# Tuning a minibinder against FlgN

The target was the flagellar protein FlgN from a Thermotogota bacterium.

Target sequence: MNDDLKRIQELLDKEEAVLLRLSDLLECYSDALTKKDTTGINQTVSTLEGILTRIENIEEERNLLLSNLKSRLGMDQDSSIYALLNSLPEEQGSEILQKVTRLLEKLHGISLQLDHLQQVTGFHLHYIDFLAKLAFEHGSSGTYDQNASLKRDSSTRIDLQS

Starting binder sequence: SLSEALRMILELLRDLLPLAALYQEELEVEDEDDEDEKRAARAEIRARYERARAESEERVRRFVDEFRR

The two are predicted to dock like this:
């Protein structure tokens, strides 16, 4: 029992370290998008795929250890981790609960990073089309003049964006 | 649960990878000289992005809302 609990704590610590690395890599991805660094994007994506595999492997081992622990305590395999932690000695249960709580907080932050990066990726995908449309519309409709001084050189703008 | 949260994060990360690939395809289109080829490629990339984002968007919203509770 103590060896399994110690291993579970080690795996939770490893998962936290991997999630910190993931968060850093997502920032690297954001920087690569801004700089239009195709090589950096490729390298970051490859590293992210390795992170996926590492998380899956850690989760697989942790879930096996938790399943064994539930069996030894006579608990249903469908029991929540919180129910399992409440069956442990108070010190060990509290220590694991703190690690689980930190992991959940980091996962929440990472979900916000991922949502942001999906939107940023979409913005960069549409950037040239959006600016081209604006430049084209200003070139074809030169009637905006609130102060009788509006001038546009749409041909120059279009040439720069295409 | 922790396992559910991790699974959802892995799914969101897998949703990002195709979008990154679409961005790289768009950068390659900008290097093309043929306007007809560029227009067709952009339309395809936009359609693929919108489909991939729509599939992921519900998952992202649900996950973010769940953690705010």
């Amino acid at each position: 029992m103590n060896d399994d609990l110690k291993r579970i704590q080690e795996l939770l610590d490893k998962e936290e370290a991997v999630l910190l690395r993931l968060s850093d890599l997502l920032e690297c991805y954001s920087d690569a998008l801004t700089k239009k660094d195709t090589t950096g994007i490729n390298q970051t994506v490859s590293t992210l795929e390795g992170i996926l595999t590492r998380i899956e492997n850690i989760e697989e081992e942790r879930n096996l250890l938790l399943s064994n622990l539930k069996s030894r305590l006579g608990m249903d395999q469908d029991s929540s981790i919180y129910a399992l932690l409440n069956s442990l000695p108070e010190e060990q249960g509290s220590e694991i609960l703190q690690k689980v709580t930190r992991l959940l907080e980091k996962l929440h932050g990472i979900s916000l990073q991922l949502d942001h990066l999906q939107q940023v990726t979409g913005f960069h995908l549409h950037y040239i089309d959006f600016l081209a449309k604006l430049a084209f519309e200003h070139g074809s409709s030169g009637t905006y003049d609130q102060n009788a001084s509006l001038k546009r050189d749409s041909s120059t703008r279009i040439d720069l964006q295409s | 649960s922790l396992s559910e949260a991790l699974r959802m994060i892995l799914e969101l990360l897998r949703d990002l990878l195709p979008l990154a690939a679409l961005y790289q395809e768009e950068l390659e289109v900008e290097d093309e000289d043929d306007e007809d080829e560029k227009r067709a490629a952009r339309a395809e990339i936009r359609a693929r992005y919108e489909r991939a984002r729509a599939e992921s968007e519900e998952r992202v919203r649900r996950f973010v809302d769940e953690f705010r509770r």

All structures and binding outcomes described here were computed, not measured.

## 1. L2V + L10R

In the binder's first helix, L2 rested against target V100, L103 and L104, and L10 against target L52, I55 and E56. With both mutated, predicted binding was about the same, so the starting design remained the parent sequence.

The smaller V2 kept only L104, while R10 formed a salt bridge with E56. The new charge pair may have offset the lost hydrophobic contact.

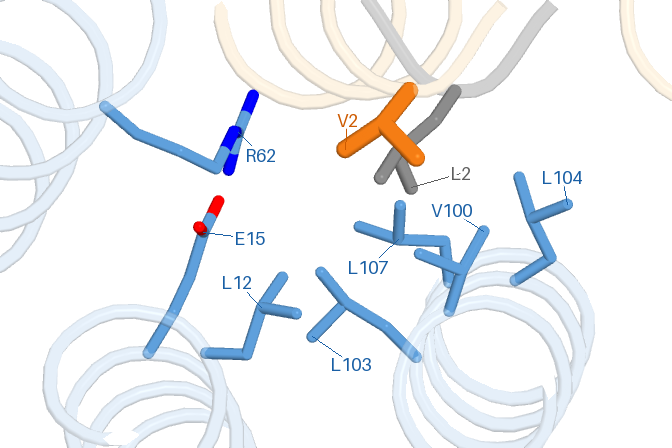
L2V near target V100, L103 and L104, with the old side chain in gray, the new one in orange and target residues in blue. Only one of the repeated predictions is pictured each time, with dashes for its possible hydrogen bonds; some don't hold up in repeat predictions, and the text doesn't count them.

## 2. E26S

Binder E26, late in the first helix, lay against target L125. Serine here was predicted to boost binding, and this candidate became the parent sequence.

S26 only grazed target L125 and I128. The benefit may have come from removing a negative charge beside these hydrophobic residues and near the target's acidic D129.

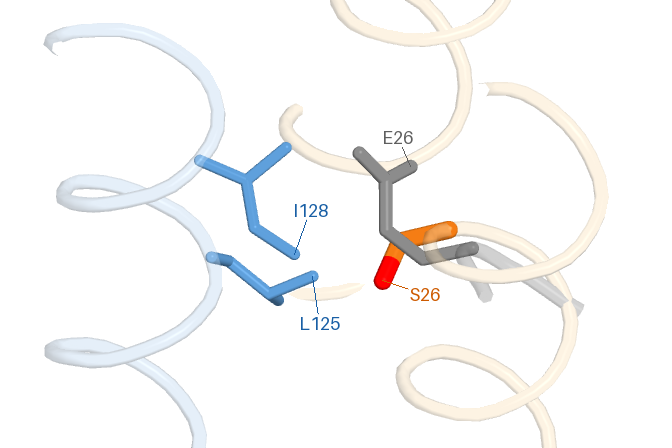
E26S beside target L125 and I128.

## 3. S3Y + Q24F + D36L + F67S

Binder S3 hydrogen-bonded to target R62 and N63, and binder Q24 to target N42 and the T38 backbone. In the binder's second helix, F67 touched target L104 and H108, while D36 had no lasting partner. Predicted binding was far weaker, and the mutations were dropped.

The binder could not be placed reliably on FlgN. Replacing two hydrogen-bonding residues with bulky rings while removing a hydrophobic contact may have been too disruptive, but no single mutation could be blamed.

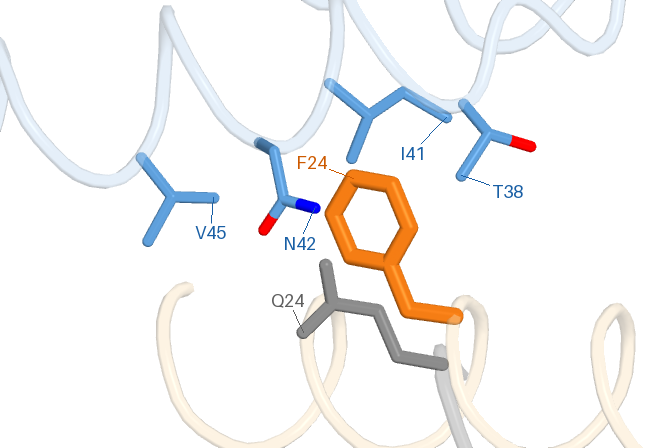
Q24F among target T38, I41, N42 and V45.

## 4. L2M + R42E

Binder L2 sat among target R62, V100, L103 and L104, and R42, in the binder's second helix, touched target A132. The calculation strongly disfavored this pair, leaving the parent sequence unchanged.

No dependable bound structure emerged to explain why. Methionine may have fitted poorly, or the new glutamate may have been repelled by target D129.

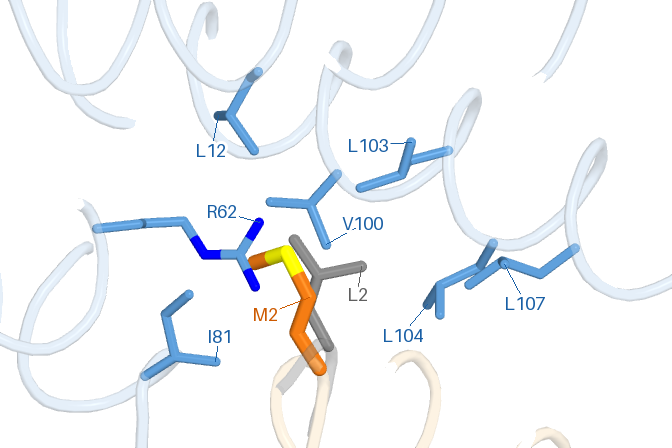
L2M with target R62, V100, L103 and L104.

## 5. L2V + E50Q + R53V + S56D

This candidate changed binder L2, beside target L104, and three second-helix residues. E50 brushed target H126, R53 formed a salt bridge with target D115, and both R53 and S56 hydrogen-bonded to target Q118. It was expected to be a much weaker binder and was set aside.

Its position on the target was uncertain. Since L2V had been tolerated in candidate 1, the second helix seemed the likelier cause: it lost a positive charge and gained a negative one near acidic D115.

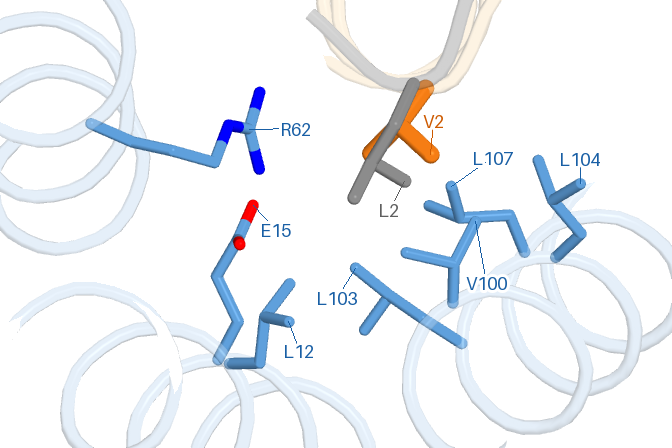
L2V with target V100, L103, L104 and L107.

## 6. S56A

The hydroxyl of binder S56 made a hydrogen bond to target Q118. Removing it left predicted binding essentially unchanged, and the parent sequence kept serine.

A56 scarcely reached Q118, and binder Q24 lost its hydrogen bonds too, while binder L22 and Y23 gained contact with target L125. Those bonds were apparently dispensable, or the added packing made up for them.

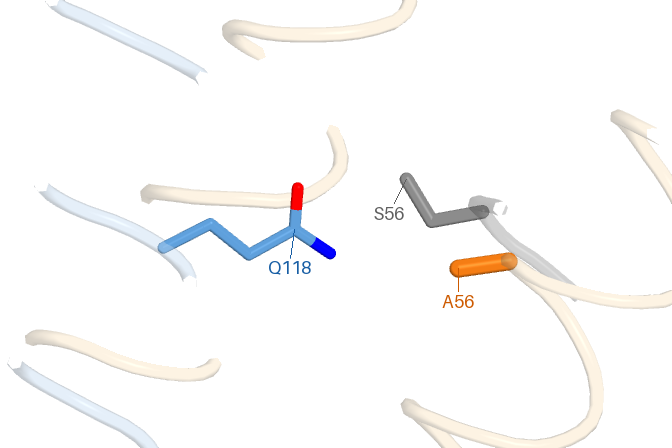
S56A next to target Q118.

## 7. A5I + Q24N

Binder A5 lightly touched target L104 and L107, while binder Q24 lay against target I41 and hydrogen-bonded to N42 and the T38 backbone. Together the mutations were predicted to diminish binding, and neither was kept.

I5 settled against L107, but binder L2 lost contact with target L103. N24 held on to N42 without the backbone bond. Crowding at position 5 or shorter reach at 24 could have contributed, although candidate 6 had lost that bond without penalty.

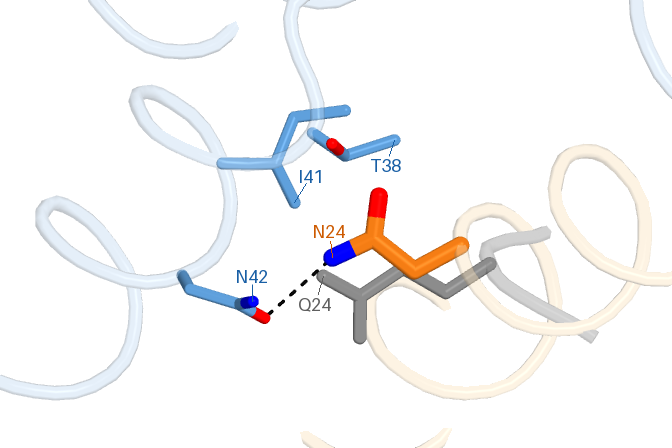
Q24N beside target T38, I41 and N42.

## 8. A20F

Binder A20, in the first helix, sat against target Y29. Phenylalanine was disfavored by the calculation, so alanine stayed.

F20 reached target Y29, L114 and L117, and its backbone hydrogen-bonded to Y29. However, binder L16 lost contact with Y29 and L117, and binder L19 with target Q118. The ring probably competed for space its neighbors already filled well.

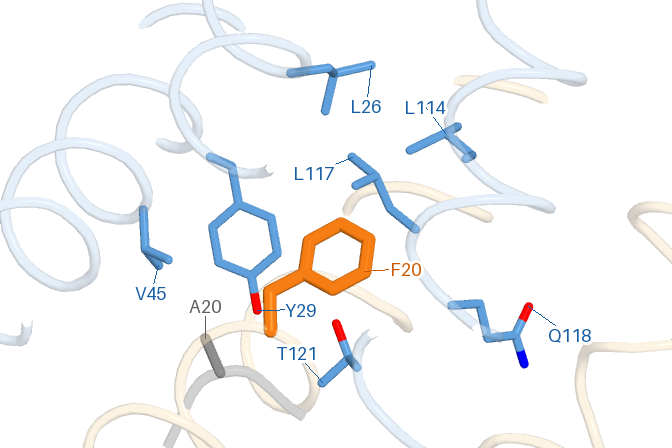
A20F among target Y29, L114, L117 and Q118.

## 9. S3E + L16Y + Y23F + Q24K

Binder L16 nestled against target Y29 and L117. The other three residues made hydrogen bonds: S3 to target R62 and N63, Y23 to the target's L33 backbone, and Q24 to target T38 and N42. Predicted binding fell sharply, and the candidate was discarded.

No trustworthy arrangement of the complex was found. Extra bulk at position 16 and disturbed hydrogen bonds were plausible causes that could not be separated.

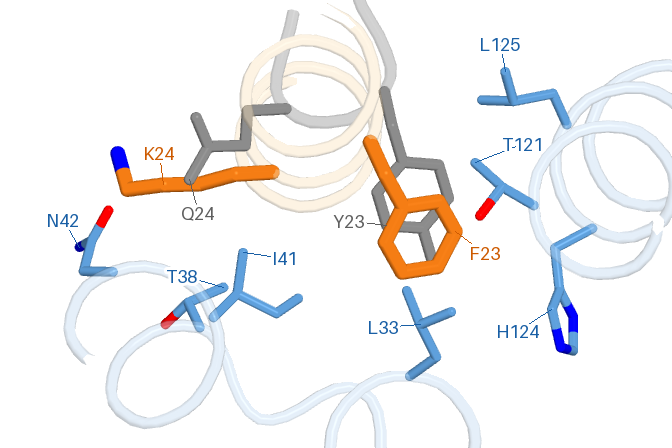
Y23F and Q24K near target L33, T38, I41, N42 and H124.

## 10. L2F + D36N

Binder L2 occupied the patch formed by target R62, V100, L103 and L104, whereas binder D36 made no consistent contact. This candidate was expected to be a weaker binder and was not carried forward.

F2 touched the same patch, and N36 stayed uninvolved. Further along, binder I9, L10 and L12 lost contact with target I110, E56 and L114, respectively, suggesting that the larger ring nudged the helix.

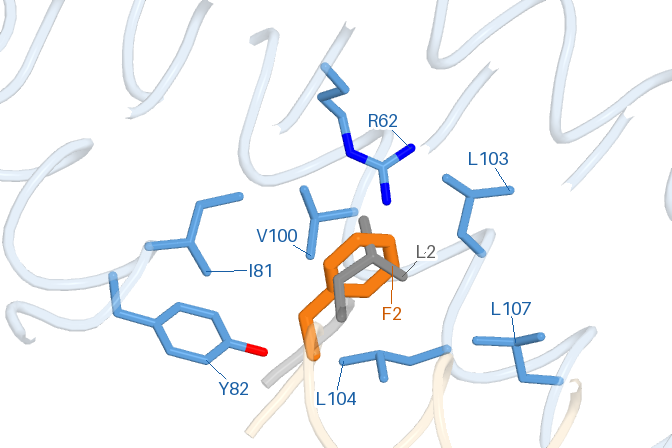
L2F amid target R62, V100, L103 and L104.

## 11. L2I + L27F + D36E + F63E

Binder L2 filled that same patch, L27 skimmed target T38 and I128, and D36 had no regular partner. Binder F63 leaned on target L107, H108 and S111. The combination was predicted to diminish binding greatly, so the parent sequence stood.

The modelled complex was too uncertain to interpret. Placing a charged glutamate beside hydrophobic L107 was a reasonable suspect, though it was never tested alone.

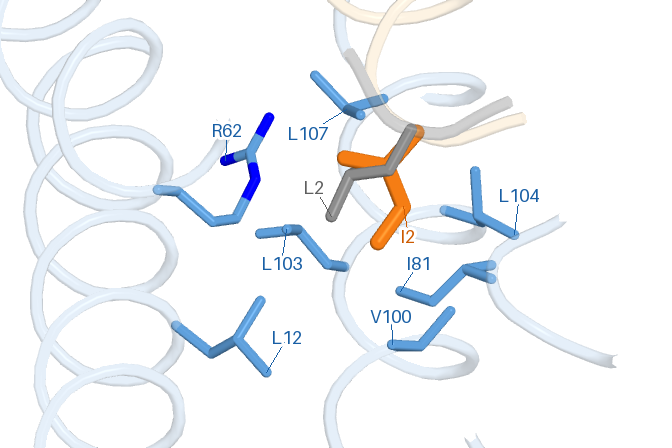
L2I near target V100, L103, L104 and L107.

## 12. L10A + L12Q

Binder L10 contacted target L52, I55 and E56, while binder L12 met target S111 and L114. Predicted binding was far stronger with the two leucines replaced, and both mutations entered the parent sequence.

Q12 preserved the contacts with S111 and L114 and added hydrogen bonds to both the side chain and backbone of S111. A10 retained just a faint contact with L52. An amide likely suited the polar serine better than leucine had, although trimming position 10 may also have helped the helix settle.

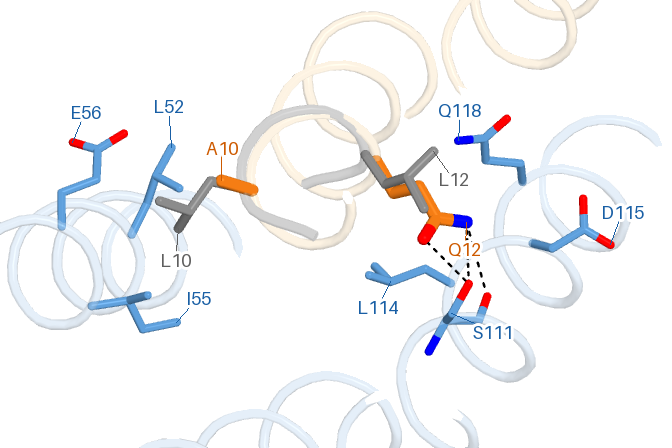
L12Q and L10A with target L52, I55, E56, S111 and L114.

## 13. L27I

Binder L27 made only glancing contact with target T38 and I128. The calculation had no real preference for isoleucine, and leucine was retained.

I27 stayed similarly loose, near target K36, T38 and I128. With so little packing, the branching of the side chain probably mattered little.

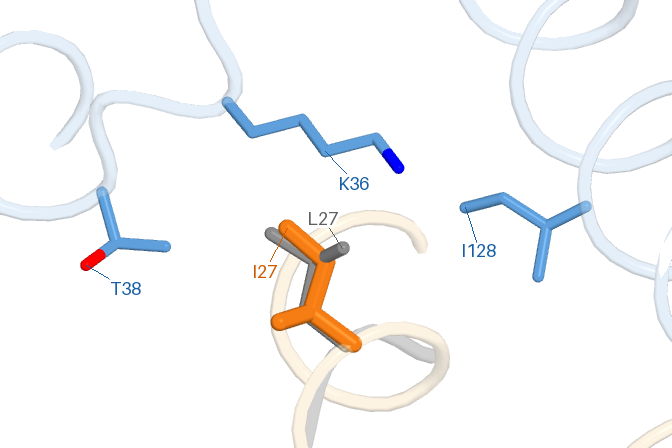
L27I beside target K36, T38 and I128.

## 14. L17T + Q24T + L27Y + Y49F

In the binder's first helix, L17 touched target V45 and E49, Q24 engaged target T38, I41 and N42, and L27 brushed target T38 and I128. Second-helix Y49 lay over target G122 and L125 and hydrogen-bonded to the Q118 backbone. The set was heavily disfavored by the calculation and was dropped.

T17 lost E49, and T24 lost I41 and the T38 backbone bond. Y27 made fuller contact, and F49 added target T121. The two short threonines may have given up more than the rings supplied.

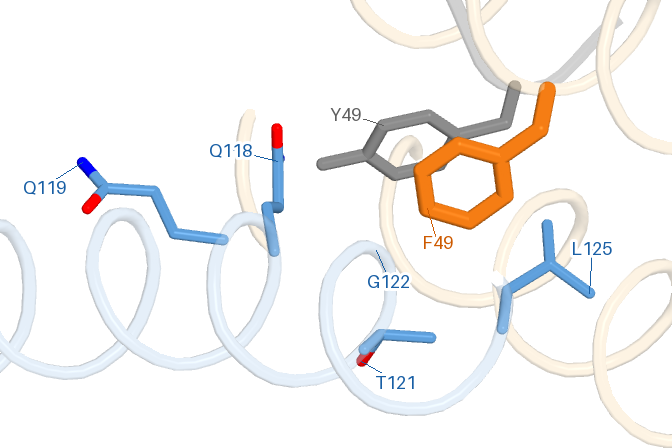
Y49F with target Q118, T121, G122 and L125.

## 15. I9V + P18D + S26R + Y49F

Binder I9 contacted target L107, I110, S111 and L114, P18 had no stable partner, and S26 hardly reached target L125 and I128. Binder Y49 met target Q118, G122 and L125. This candidate was expected to be a stronger binder and became the parent sequence.

R26 stretched along L125 and I128 to form a salt bridge with target D129. V9 kept L107 and S111, and F49 traded its hydrogen bond for contact with target T121. The salt bridge fitted the idea that this region disfavored negative charge, and removing proline may have steadied the helix, but no mutation's share was isolated.

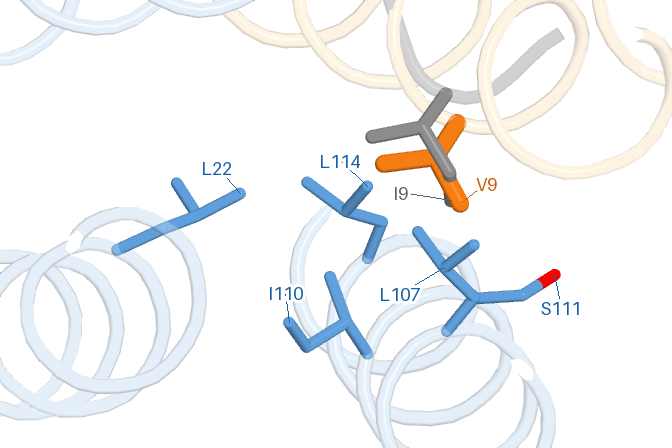
I9V among target L107, I110, S111 and L114.

## 16. D15Y

Binder D15, midway along the first helix, only just reached target Q118. Predicted binding was weaker with tyrosine, so aspartate remained.

Y15 rested against Q118, but binder L13 lost target L22, and binder Y23 and F49 lost target T121. The ring may have shifted its neighbors, though other contacts were gained and the cause was unclear.

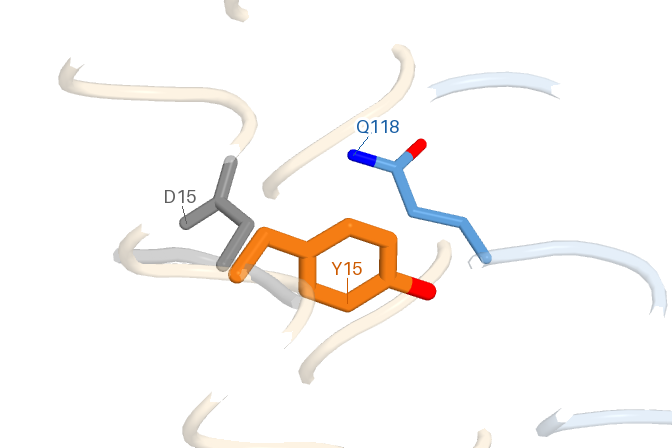
D15Y next to target Q118.

## What FlgN wants from a binder

Candidate 15 was the best design overall. It differed from the start by I9V + L10A + L12Q + P18D + E26R + Y49F, with far stronger predicted binding and a confidently modelled interface.

Final sequence: SLSEALRMVAEQLRDLLDLAALYQERLEVEDEDDEDEKRAARAEIRARFERARAESEERVRRFVDEFRR

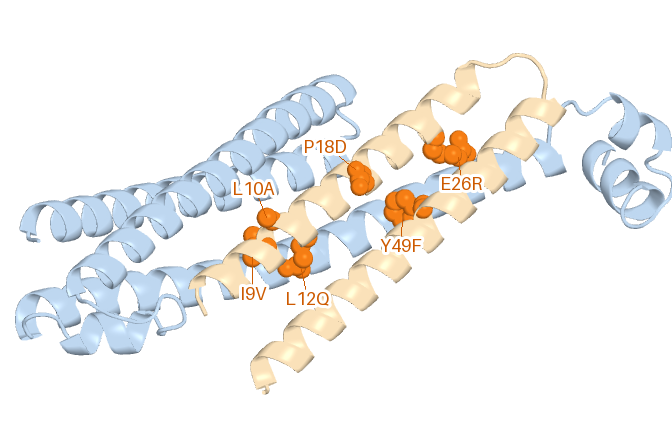
The final complex, with the target in pale blue, the binder in pale orange and side chains that differ from the start as orange spheres.

The predictions favored a first helix carrying a stripe of modestly sized hydrophobic residues. Binder L2, L6 and V9 covered the area around target L104 and L107, while binder L13, L16, L17 and A20 faced target Y29, L48 and L114. Alanine sufficed at position 10.

Around that stripe, the favored design matched polar partners: binder Q12 with target S111, R14 with target E56, and Q24 with target N42. Binder Y23 and F49 set aromatic rings against target T121 and L125, and binder R26 and R46 paired with target D129.

The calculations disfavored glutamate at binder position 26 and aromatic bulk at 15, 20 and probably 2. They also suggested caution in replacing binder Q24, R42, R53, F63 or F67, although these changed only alongside other residues. Above all, a larger side chain's new contacts were no guarantee of stronger predicted binding when its neighbors lost theirs.